# Swapping residues in a nanobody against a DUF2513 domain-containing protein

The target is a DUF2513 domain-containing protein from *Marinococcus*.

Target sequence: MVMERDMESIRKLLIDLKEQKPGFSLTSKNEETDYYMYLLTDGGLIEATRHKTLSKQVTSYHNIKITFAGHDFIDVAEDDNIWNKTQEKAMEKGWSMSNIPLTVLTDLLKTTLYQHLSND

Starting nanobody, numbered sequentially along the chain: QVQLQESGGGLVQAGSSLRLACAATGSTFSISRMGWYRQAPGKQRGMVAIINSNGSTDYADSVKGRFTISRDNAKNTVYLQMNSLKPEDTATYYCHARLIELEGNRLRVHDYWGQGTQVTVSS

Here is the predicted structure of the unmutated complex.
């Protein structure tokens, strides 16, 4: 199976990370989970210090911090209604959650939120 | 799985010091936070001190300035240095460990407790 970026999975993991107190650490025992931590770090949504055990079967992540960009994303992405409407708009433009660039998705989320608030 | 073993409790006079130790065994690589909680008869278990994996600490107001938590990462052991003990500190002291694991794209949190060690402070 090819490991692919999935913005739905990234969203869910970021929300889970946001719920933890600063200074926490976590462990991962498989490549799929490590891949999502890589995507979050490479995408600039979190910062973390990564350590592997000598067996290379367990990875730990320390000093986990959600970046300003990570908070910007979570702040607009955590509302299920806004998220679902944004997915619909993305699909209309030919994007999927597996191929949409983060900057495009974030802008679309903000636009969707603005339209929702304007209809109040 | 993590197993926690406390030691160092006892009976002492007010004003004395004690040092508690909690040794962790098992999947200790996964421990995100350790701490000490205490429970006196008829009361709820309450936080005394915690230490996060990054070394940051937090203390209950009633023990600030008197108690110090520290960690020996090489031994996976946390210590509670208790100075200027008061009769009000009398309680069973429990070691606590929190593990946070990634399973797929979600977090899973596990809490483990020791059996407790008695601290009794007489007037």
């Amino acid at each position: 199976m090819v490991m692919e970026r999935d913005m739905e999975s990234i969203r869910k993991l970021l929300i889970d990370l946001k719920e933890q107190k600063p200074g926490f650490s976590l462990t991962s025992k498989n490549e799929e989970t490590d891949y999502y931590m890589y995507l979050l770090t490479d995408g600039g949504l979190i910062e973390a210090t990564r350590h592997k055990t000598l067996s290379k079967q367990v990875t730990s992540y320390h000093n986990i911090k959600i970046t300003f960009a990570g908070h910007d994303f979570i702040d607009v992405a955590e509302d299920d209604n806004i998220w679902n409407k944004t997915q619909e708009k993305a699909m209309e433009k030919g994007w999927s959650m597996s191929n949409i660039p983060l900057t495009v998705l974030t802008d679309l989320l903000k636009t969707t939120l603005y339209q929702h608030l304007s209809n109040d | 799985q993590v197993q926690l073993q406390e030691s160092g409790g006892g009976l002492v006079q007010a004003g004395s010091s004690l040092r508690l130790a909690c040794a962790a065994t098992g999947s200790t690589f996964s421990i995100s936070r350790m701490g000490w909680y205490r429970q006196a008869p008829g009361k709820q278990r309450g936080m005394v001190a915690i230490i996060n994996s990054n070394g940051s600490t937090d203390y209950a107001d009633s023990v600030k300035g008197r108690f110090t938590i520290s960690r020996d990462n090489a031994k996976n052991t946390v210590y509670l240095q208790m100075n200027s003990l008061k009769p009000e500190d009398t309680a069973t002291y429990y070691c606590h460990a929190r593990l946070i694991e990634l399973e797929g794209n979600r977090l899973r949190v596990h809490d483990y407790w020791g059996q407790g060690t008695q601290v009794t402070v007489s007037s």

Every structure and every effect on binding described here was computed from models, and none has been tested in the laboratory.

## Phenylalanine 29 to methionine, with serine 53 to isoleucine

The first mutant changed two loops of the starting design, which served as the baseline. In CDR1, the binder's Phe29 lay against the target's Val58, and methionine replaced it. In CDR2, the binder's Ser53 hydrogen-bonded to the target's Ser25, and isoleucine took its place.

The consequence for binding was a predicted worsening, so the baseline stayed as it was. The mutant's modelled pose was too uncertain to show new contacts. One plausible factor is that isoleucine's side chain cannot form a hydrogen bond, but the two swaps came together and neither can be blamed alone.

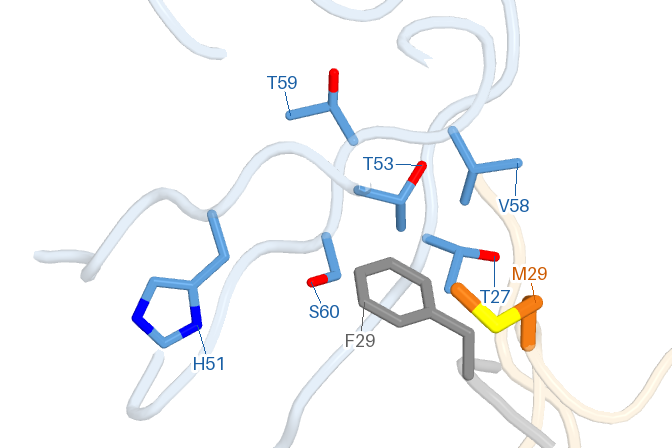
Close-up of phenylalanine 29 to methionine, with the old side chain in gray, the new one in orange and target residues, including Val58 and Thr27, in blue. Here and below, any dashes link polar atoms that lie close in one sampled model; the text goes by what most predictions agree on, which may be fewer bonds.

## Leucine 102 to asparagine, with arginine 106 to alanine

Both swaps fell in CDR3. The binder's Leu102 sat among the target's Leu13, Leu26, Ser28, Thr33 and Met37, and its backbone paired with that of Thr27. The binder's Arg106 lay against the target's Lys12 and Asp16, forming a salt bridge with the latter.

With both changes, the mutant was predicted to bind the target less tightly than the baseline, which was kept. No trustworthy pose emerged to show what replaced the old contacts. Putting polar asparagine in a largely greasy pocket probably hurt, though losing arginine's charge may have contributed too.

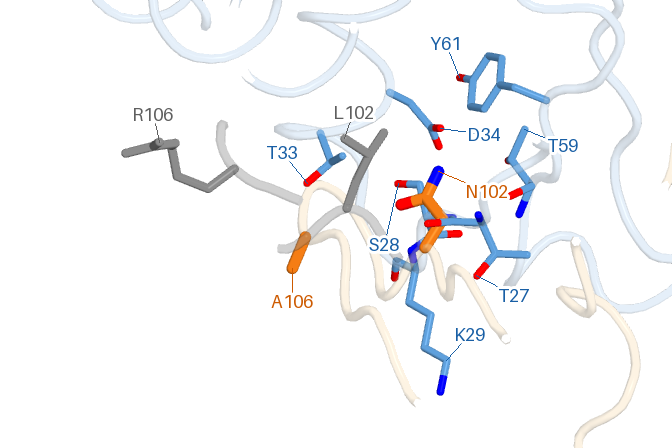
Close-up of leucine 102 to asparagine and arginine 106 to alanine, laid onto the earlier design's pose, with target residues including Thr27, Ser28 and Thr33.

## Isoleucine 31 to glycine

This CDR1 swap removed a whole side chain. The binder's Ile31 had made only marginal contact with the target's Ser25.

Under this swap, predicted affinity moved downward, and the baseline did not change. The mutant's pose could not be modelled with confidence, and so slight a contact does not explain the loss. Glycine is unusually flexible, so a looser loop is one possibility.

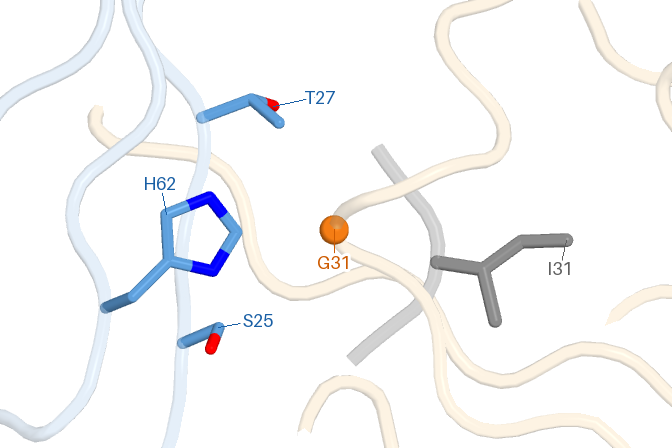
Close-up of isoleucine 31 to glycine, with the target's Ser25, Thr27 and His62.

## Glutamate 103 to aspartate

Here the negative charge stayed and the side chain became shorter. The binder's Glu103, in CDR3, had only grazed the target's Thr33.

For binding, the predicted consequence was an improvement, and this mutant became the new baseline. Asp103 now lay against the target's Lys29 and hydrogen-bonded to Asn30. Nearby, the binder's Glu101 also settled against Lys29, while the backbone of Leu102 gained hydrogen bonds to Lys29 and Thr33. Arg106 lost its salt bridge with Asp16, evidently an affordable price. The likely reason for the gain is that the shorter acid fitted better while keeping its negative charge beside a positive lysine.

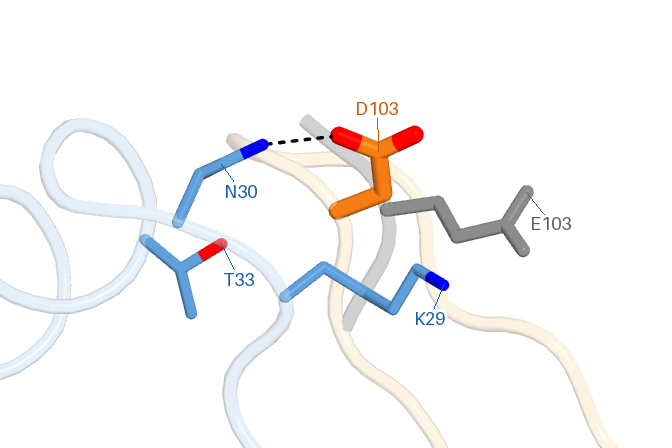
Close-up of glutamate 103 to aspartate, with the target's Lys29, Asn30 and Thr33.

## Threonine 28 to serine, with serine 30 to isoleucine

Two CDR1 residues changed together. The binder's Thr28 had no steady contact with the target, while its Ser30 hydrogen-bonded to the target's Thr27.

The mutant was predicted to bind the target more tightly than the baseline, and it was carried forward. Ile30 kept a hydrogen bond to Thr27 through its backbone and now rested against the target's Ser60. Ser28 came only marginally near Lys56 and Val58. Isoleucine's larger nonpolar surface probably helped, but this pairing does not separate its effect from that of Ser28.

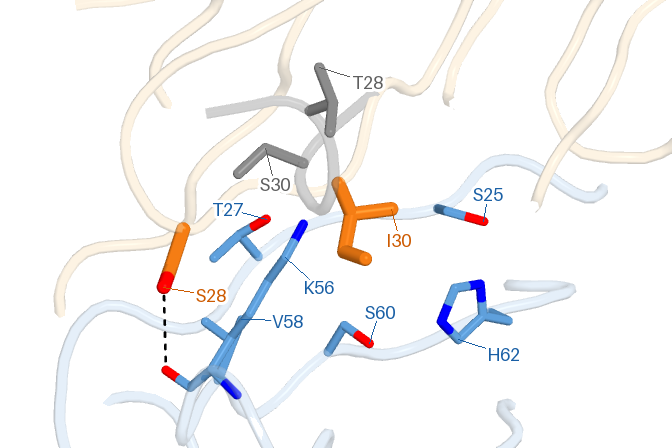
Close-up of serine 30 to isoleucine and threonine 28 to serine, with target residues including Thr27, Val58 and Ser60.

## Phenylalanine 29 to serine, with asparagine 105 to alanine

In the new baseline, the binder's Phe29 did little more than brush the target's Thr27. Its Asn105, in CDR3, hydrogen-bonded to the target's Ser9 and lay against Ser9 and Tyr36. One swap made CDR1 more polar, and the other made CDR3 less so.

Under the two swaps, predicted affinity moved upward, and the mutant became the baseline. Ala105 gave up the hydrogen bond but touched Leu13 as well as Ser9 and Tyr36. Ser29 sat against Thr27, and neighboring Ile30 reached Ser25 and Leu26. A small nonpolar side chain plausibly suits the patch around Leu13 and Tyr36, though the credit remains shared.

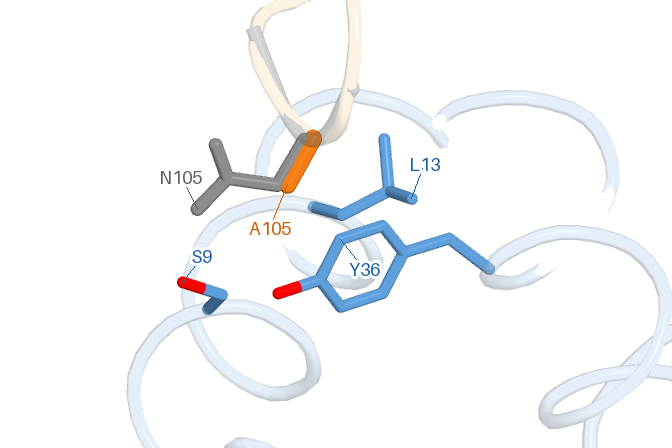
Close-up of asparagine 105 to alanine, with the target's Ser9, Leu13 and Tyr36.

## Serine 28 to threonine, with serine 53 to asparagine

The first swap restored the original residue at a CDR1 position that scarcely met the target's Val58. The second lengthened the binder's Ser53, in CDR2, which hydrogen-bonded to the target's Ser25.

For binding, the predicted consequence was essentially nil, and the baseline was retained. Thr28 still made only slight contact with Val58. Asn53 hydrogen-bonded to the target's His62 instead of Ser25, so one polar contact probably made up for the other.

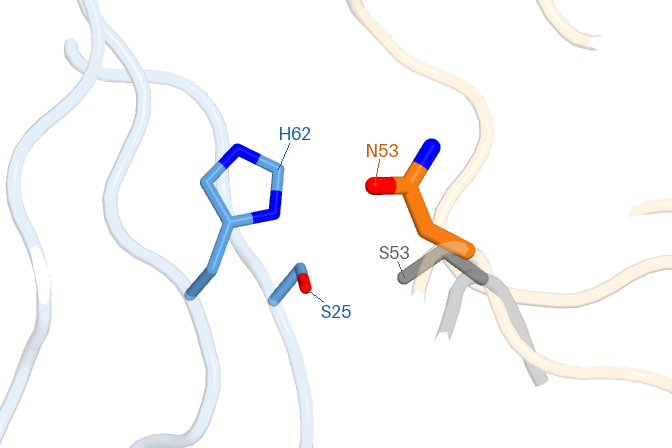
Close-up of serine 53 to asparagine, with the target's Ser25 and His62.

## Alanine 105 to glycine

This swap removed just one methyl group. In the baseline, the binder's Ala105 rested against the target's Ser9, Leu13 and Tyr36.

The mutant was predicted to bind the target less tightly, and the baseline held its place. Gly105 only skimmed Leu13, Thr33 and Tyr36, and neighboring Gly104 lost a backbone hydrogen bond to Asn30. Two salt bridges appeared, Glu101 with Lys29 and Arg106 with Asp16, but they did not rescue the prediction. The lost methyl contact is the simplest explanation.

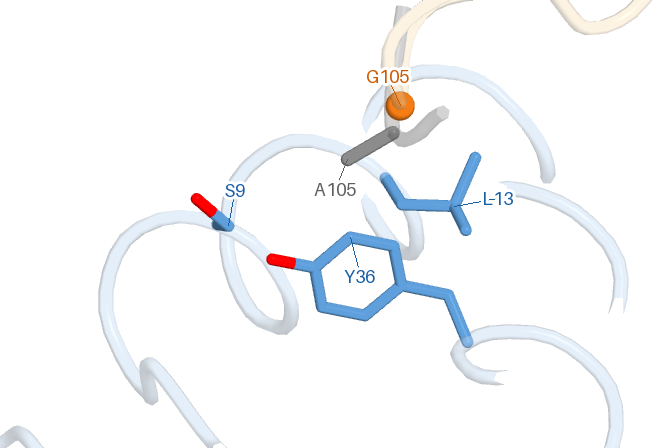
Close-up of alanine 105 to glycine, with the target's Ser9, Leu13 and Tyr36.

## Isoleucine 30 to serine, with alanine 105 to proline

The binder's Ile30 lay against the target's Ser25, Leu26 and Ser60, with a backbone hydrogen bond to Thr27. Ala105 kept its contacts with Ser9, Leu13 and Tyr36. This mutant changed both.

Under the pair, predicted affinity moved sharply downward, and the baseline stayed. Ser30 retained the backbone hydrogen bond but none of the side-chain packing, while Pro105 lost touch with Leu13. Reduced nonpolar contact at both sites fits the large drop, but how much each swap contributed is unknown.

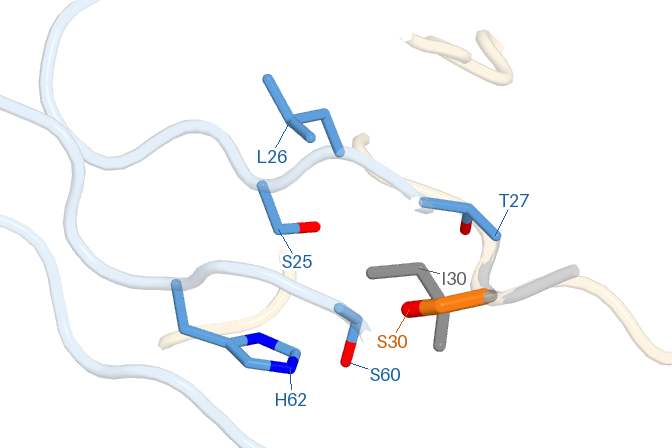
Close-up of isoleucine 30 to serine, with target residues including Ser25, Leu26, Thr27 and Ser60.

## Leucine 102 to tyrosine

The binder's Leu102 filled a pocket formed by the target's Leu13, Leu26, Thr33 and Met37. Its backbone also hydrogen-bonded to Thr27, Lys29 and Thr33. Tyrosine offered a larger, aromatic side chain with a polar hydroxyl.

For binding, the predicted consequence was a severe worsening, and the swap was dropped. Tyr102 touched Leu13, Thr33 and Tyr36 but lost Leu26 and Met37. Its backbone bond to Thr33 disappeared, as did the hydrogen bonds Asp103 and Gly104 had made to the target. Tyrosine was probably too big for the space leucine had filled.

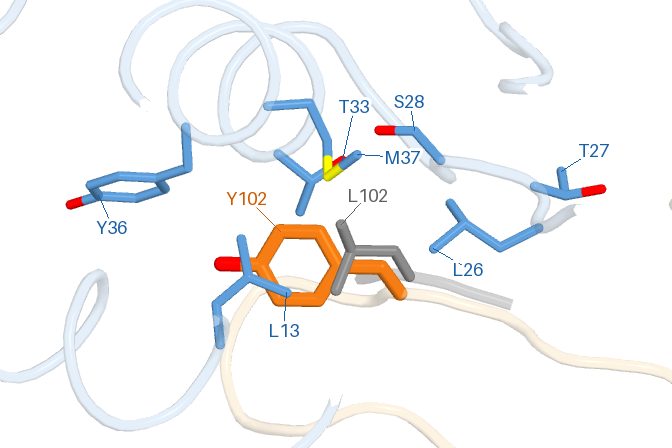
Close-up of leucine 102 to tyrosine, with target residues including Leu13, Leu26, Thr33, Tyr36 and Met37.

## Serine 32 to glutamate

In CDR1, the binder's Ser32 used its side chain to hydrogen-bond to the backbone of the target's Ser25. Glutamate was longer and negatively charged.

The mutant was predicted to bind the target more tightly than the baseline, and it took over that role. Glu32 kept the hydrogen bond to the Ser25 backbone and also lay against the target's Phe24. The longer side chain's extra reach is the likely benefit.

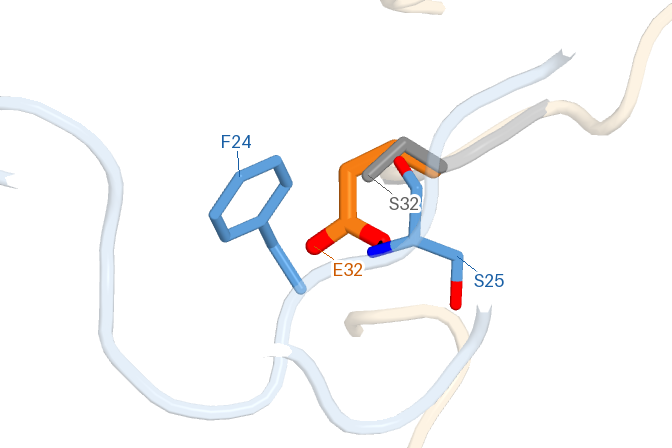
Close-up of serine 32 to glutamate, with the target's Phe24 and Ser25.

## Serine 29 to phenylalanine, with isoleucine 30 to leucine

This CDR1 pair restored the original aromatic residue at position 29 and reshaped its neighbor. The binder's Ser29 sat against the target's Thr27. Ile30 touched Ser60 and His62, with a backbone hydrogen bond to Thr27.

Under these swaps, predicted affinity moved downward, leaving the baseline in place. Phe29 still met Thr27, and Leu30 kept its backbone bond and its contact with His62 but lost Ser60. That modest change does not fully explain the result, and the two effects cannot be separated.

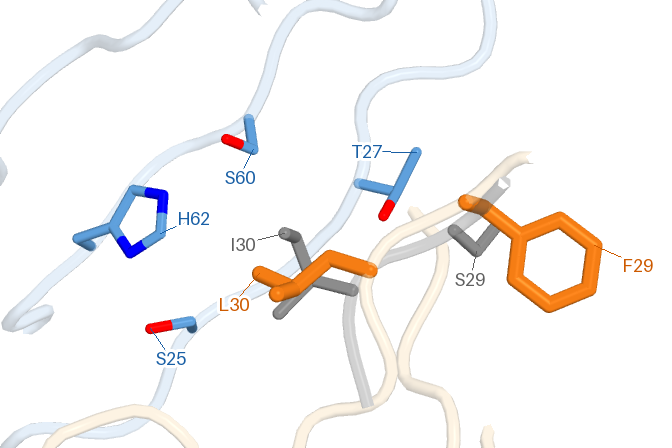
Close-up of isoleucine 30 to leucine and serine 29 to phenylalanine, with the target's Ser25, Thr27, Ser60 and His62.

## Glycine 104 to asparagine

The binder's Gly104, in CDR3, had no side chain to offer, but its backbone hydrogen-bonded to the target's Asn30 and Thr33.

For binding, the predicted consequence was a worsening, and glycine was kept. Asn104 barely met Thr33, and both backbone bonds were gone. Leu102 lost its own backbone bond to Thr33, and Ala105 lost Ser9. Salt bridges from Glu101 to Lys29 and Arg106 to Asp16 again failed to compensate. The added side chain probably crowded a tight spot.

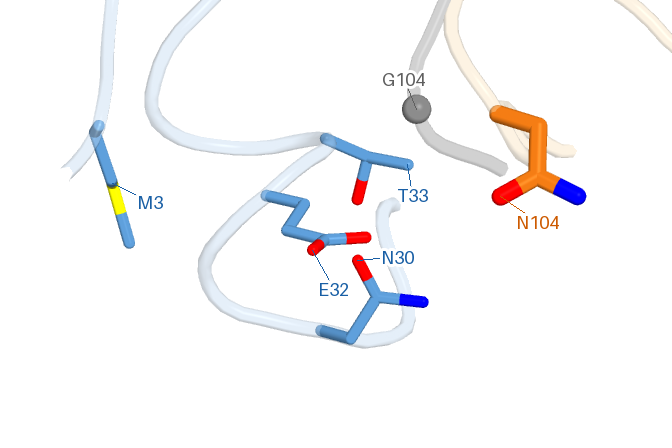
Close-up of glycine 104 to asparagine, with target residues including Asn30 and Thr33.

## Serine 53 to tyrosine, with isoleucine 100 to arginine

The binder's Ser53 hydrogen-bonded to the target's Ser25. In CDR3, Ile100 lay against Gln20, Phe24 and Leu26, and its backbone paired with that of Thr27. The new residues were both much larger, one aromatic and one positively charged.

The mutant was predicted to bind the target far less tightly, so the baseline survived. Tyr53 moved onto His62. Arg100 hydrogen-bonded to Gln20 and kept its contacts with Phe24, Leu26 and the Thr27 backbone, but Asn54 lost its hydrogen bond to Gly23. Placing a charge against nonpolar residues is a likely cost, though Tyr53 may share the blame.

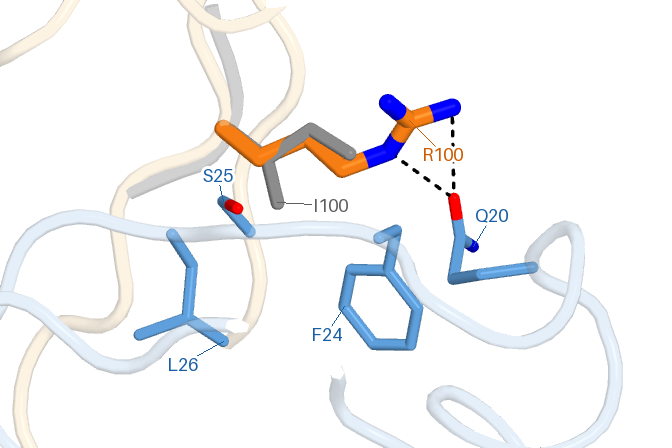
Close-up of isoleucine 100 to arginine, with the target's Gln20, Phe24, Ser25 and Leu26.

## Asparagine 54 to valine

In CDR2, the side chain of the binder's Asn54 hydrogen-bonded to the backbone of the target's Gly23. Valine is nonpolar.

Under this swap, predicted affinity moved downward, and asparagine remained in the baseline. Val54 had no steady contact with the target, although Glu32 now lay against Ser25. Valine's side chain cannot form hydrogen bonds, which probably accounts for the loss.

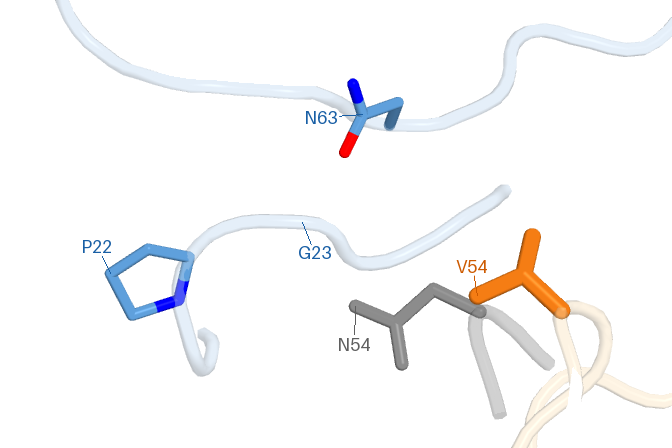
Close-up of asparagine 54 to valine, with the target's Pro22, Gly23 and Asn63.

## Asparagine 52 to tyrosine

The binder's Asn52, also in CDR2, rested against the target's Lys21. Tyrosine brought an aromatic ring and more surface.

For binding, the predicted consequence was no clear change, and the baseline was left alone. Tyr52 still lay against Lys21. Glu32 gained contact with Ser25 but lost its hydrogen bond to that residue's backbone, so the rearrangement plausibly brought no net benefit.

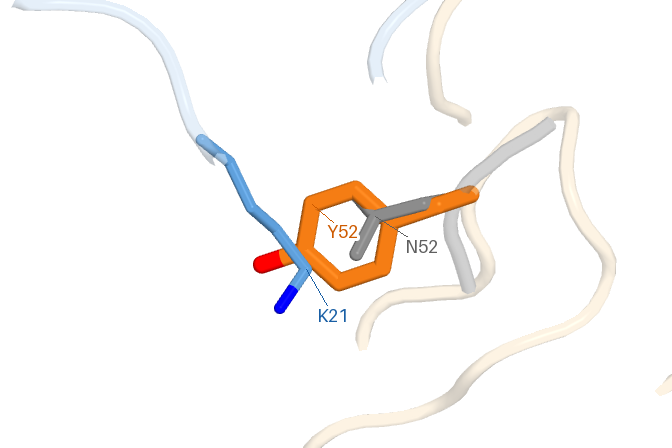
Close-up of asparagine 52 to tyrosine, with the target's Lys21.

## The best design

The best design was the serine 32 to glutamate mutant. It carried six changes from the start: Ser28, Ser29, Ile30, Glu32, Asp103 and Ala105. It was predicted to bind far better than the starting nanobody.

Final nanobody sequence: QVQLQESGGGLVQAGSSLRLACAATGSSSIIERMGWYRQAPGKQRGMVAIINSNGSTDYADSVKGRFTISRDNAKNTVYLQMNSLKPEDTATYYCHARLIELDGARLRVHDYWGQGTQVTVSS

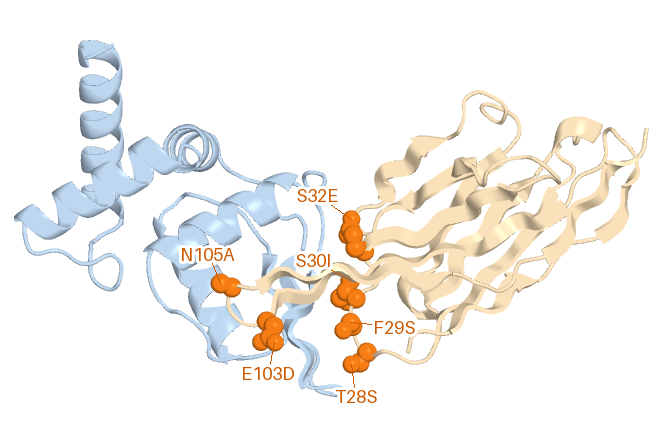
The whole final complex, with the target in pale blue, the binder in pale orange and the side chains that differ from the start as orange spheres.

## What this target wants from a binder

The predictions favor a CDR3 with a nonpolar core. Position 102 wants leucine, which fills the pocket around the target's Leu13, Leu26, Thr33 and Met37; tyrosine did badly there, and asparagine did poorly alongside another swap. Position 100 probably wants isoleucine rather than a charge, though arginine was tried only in a pair.

Around these, fit matters. Position 103 favors aspartate over glutamate, near Lys29 and Asn30. Position 104 favors glycine, whose backbone bonds to Asn30 and Thr33. Position 105 favors alanine over glycine, and perhaps over asparagine and proline, which were tested only in pairs.

In CDR1, position 32 favors glutamate, which reaches Phe24 while holding the Ser25 backbone. Position 30 seems to suit isoleucine, and position 29 serine, but paired swaps leave both uncertain. Ile31 is worth keeping, for reasons the contacts do not reveal.

In CDR2, position 54 wants a hydrogen-bonding side chain such as asparagine for the Gly23 backbone. Position 53 appears to accept small or medium polar residues, while position 52 tolerates asparagine or tyrosine.

What to avoid is bulk in the Leu102 pocket, extra side chain at Gly104 and loss of Asn54's polar contact. Nor do the predictions favor chasing salt bridges for their own sake: the one between Arg106 and Asp16 vanished in an improved design and returned in several weaker ones.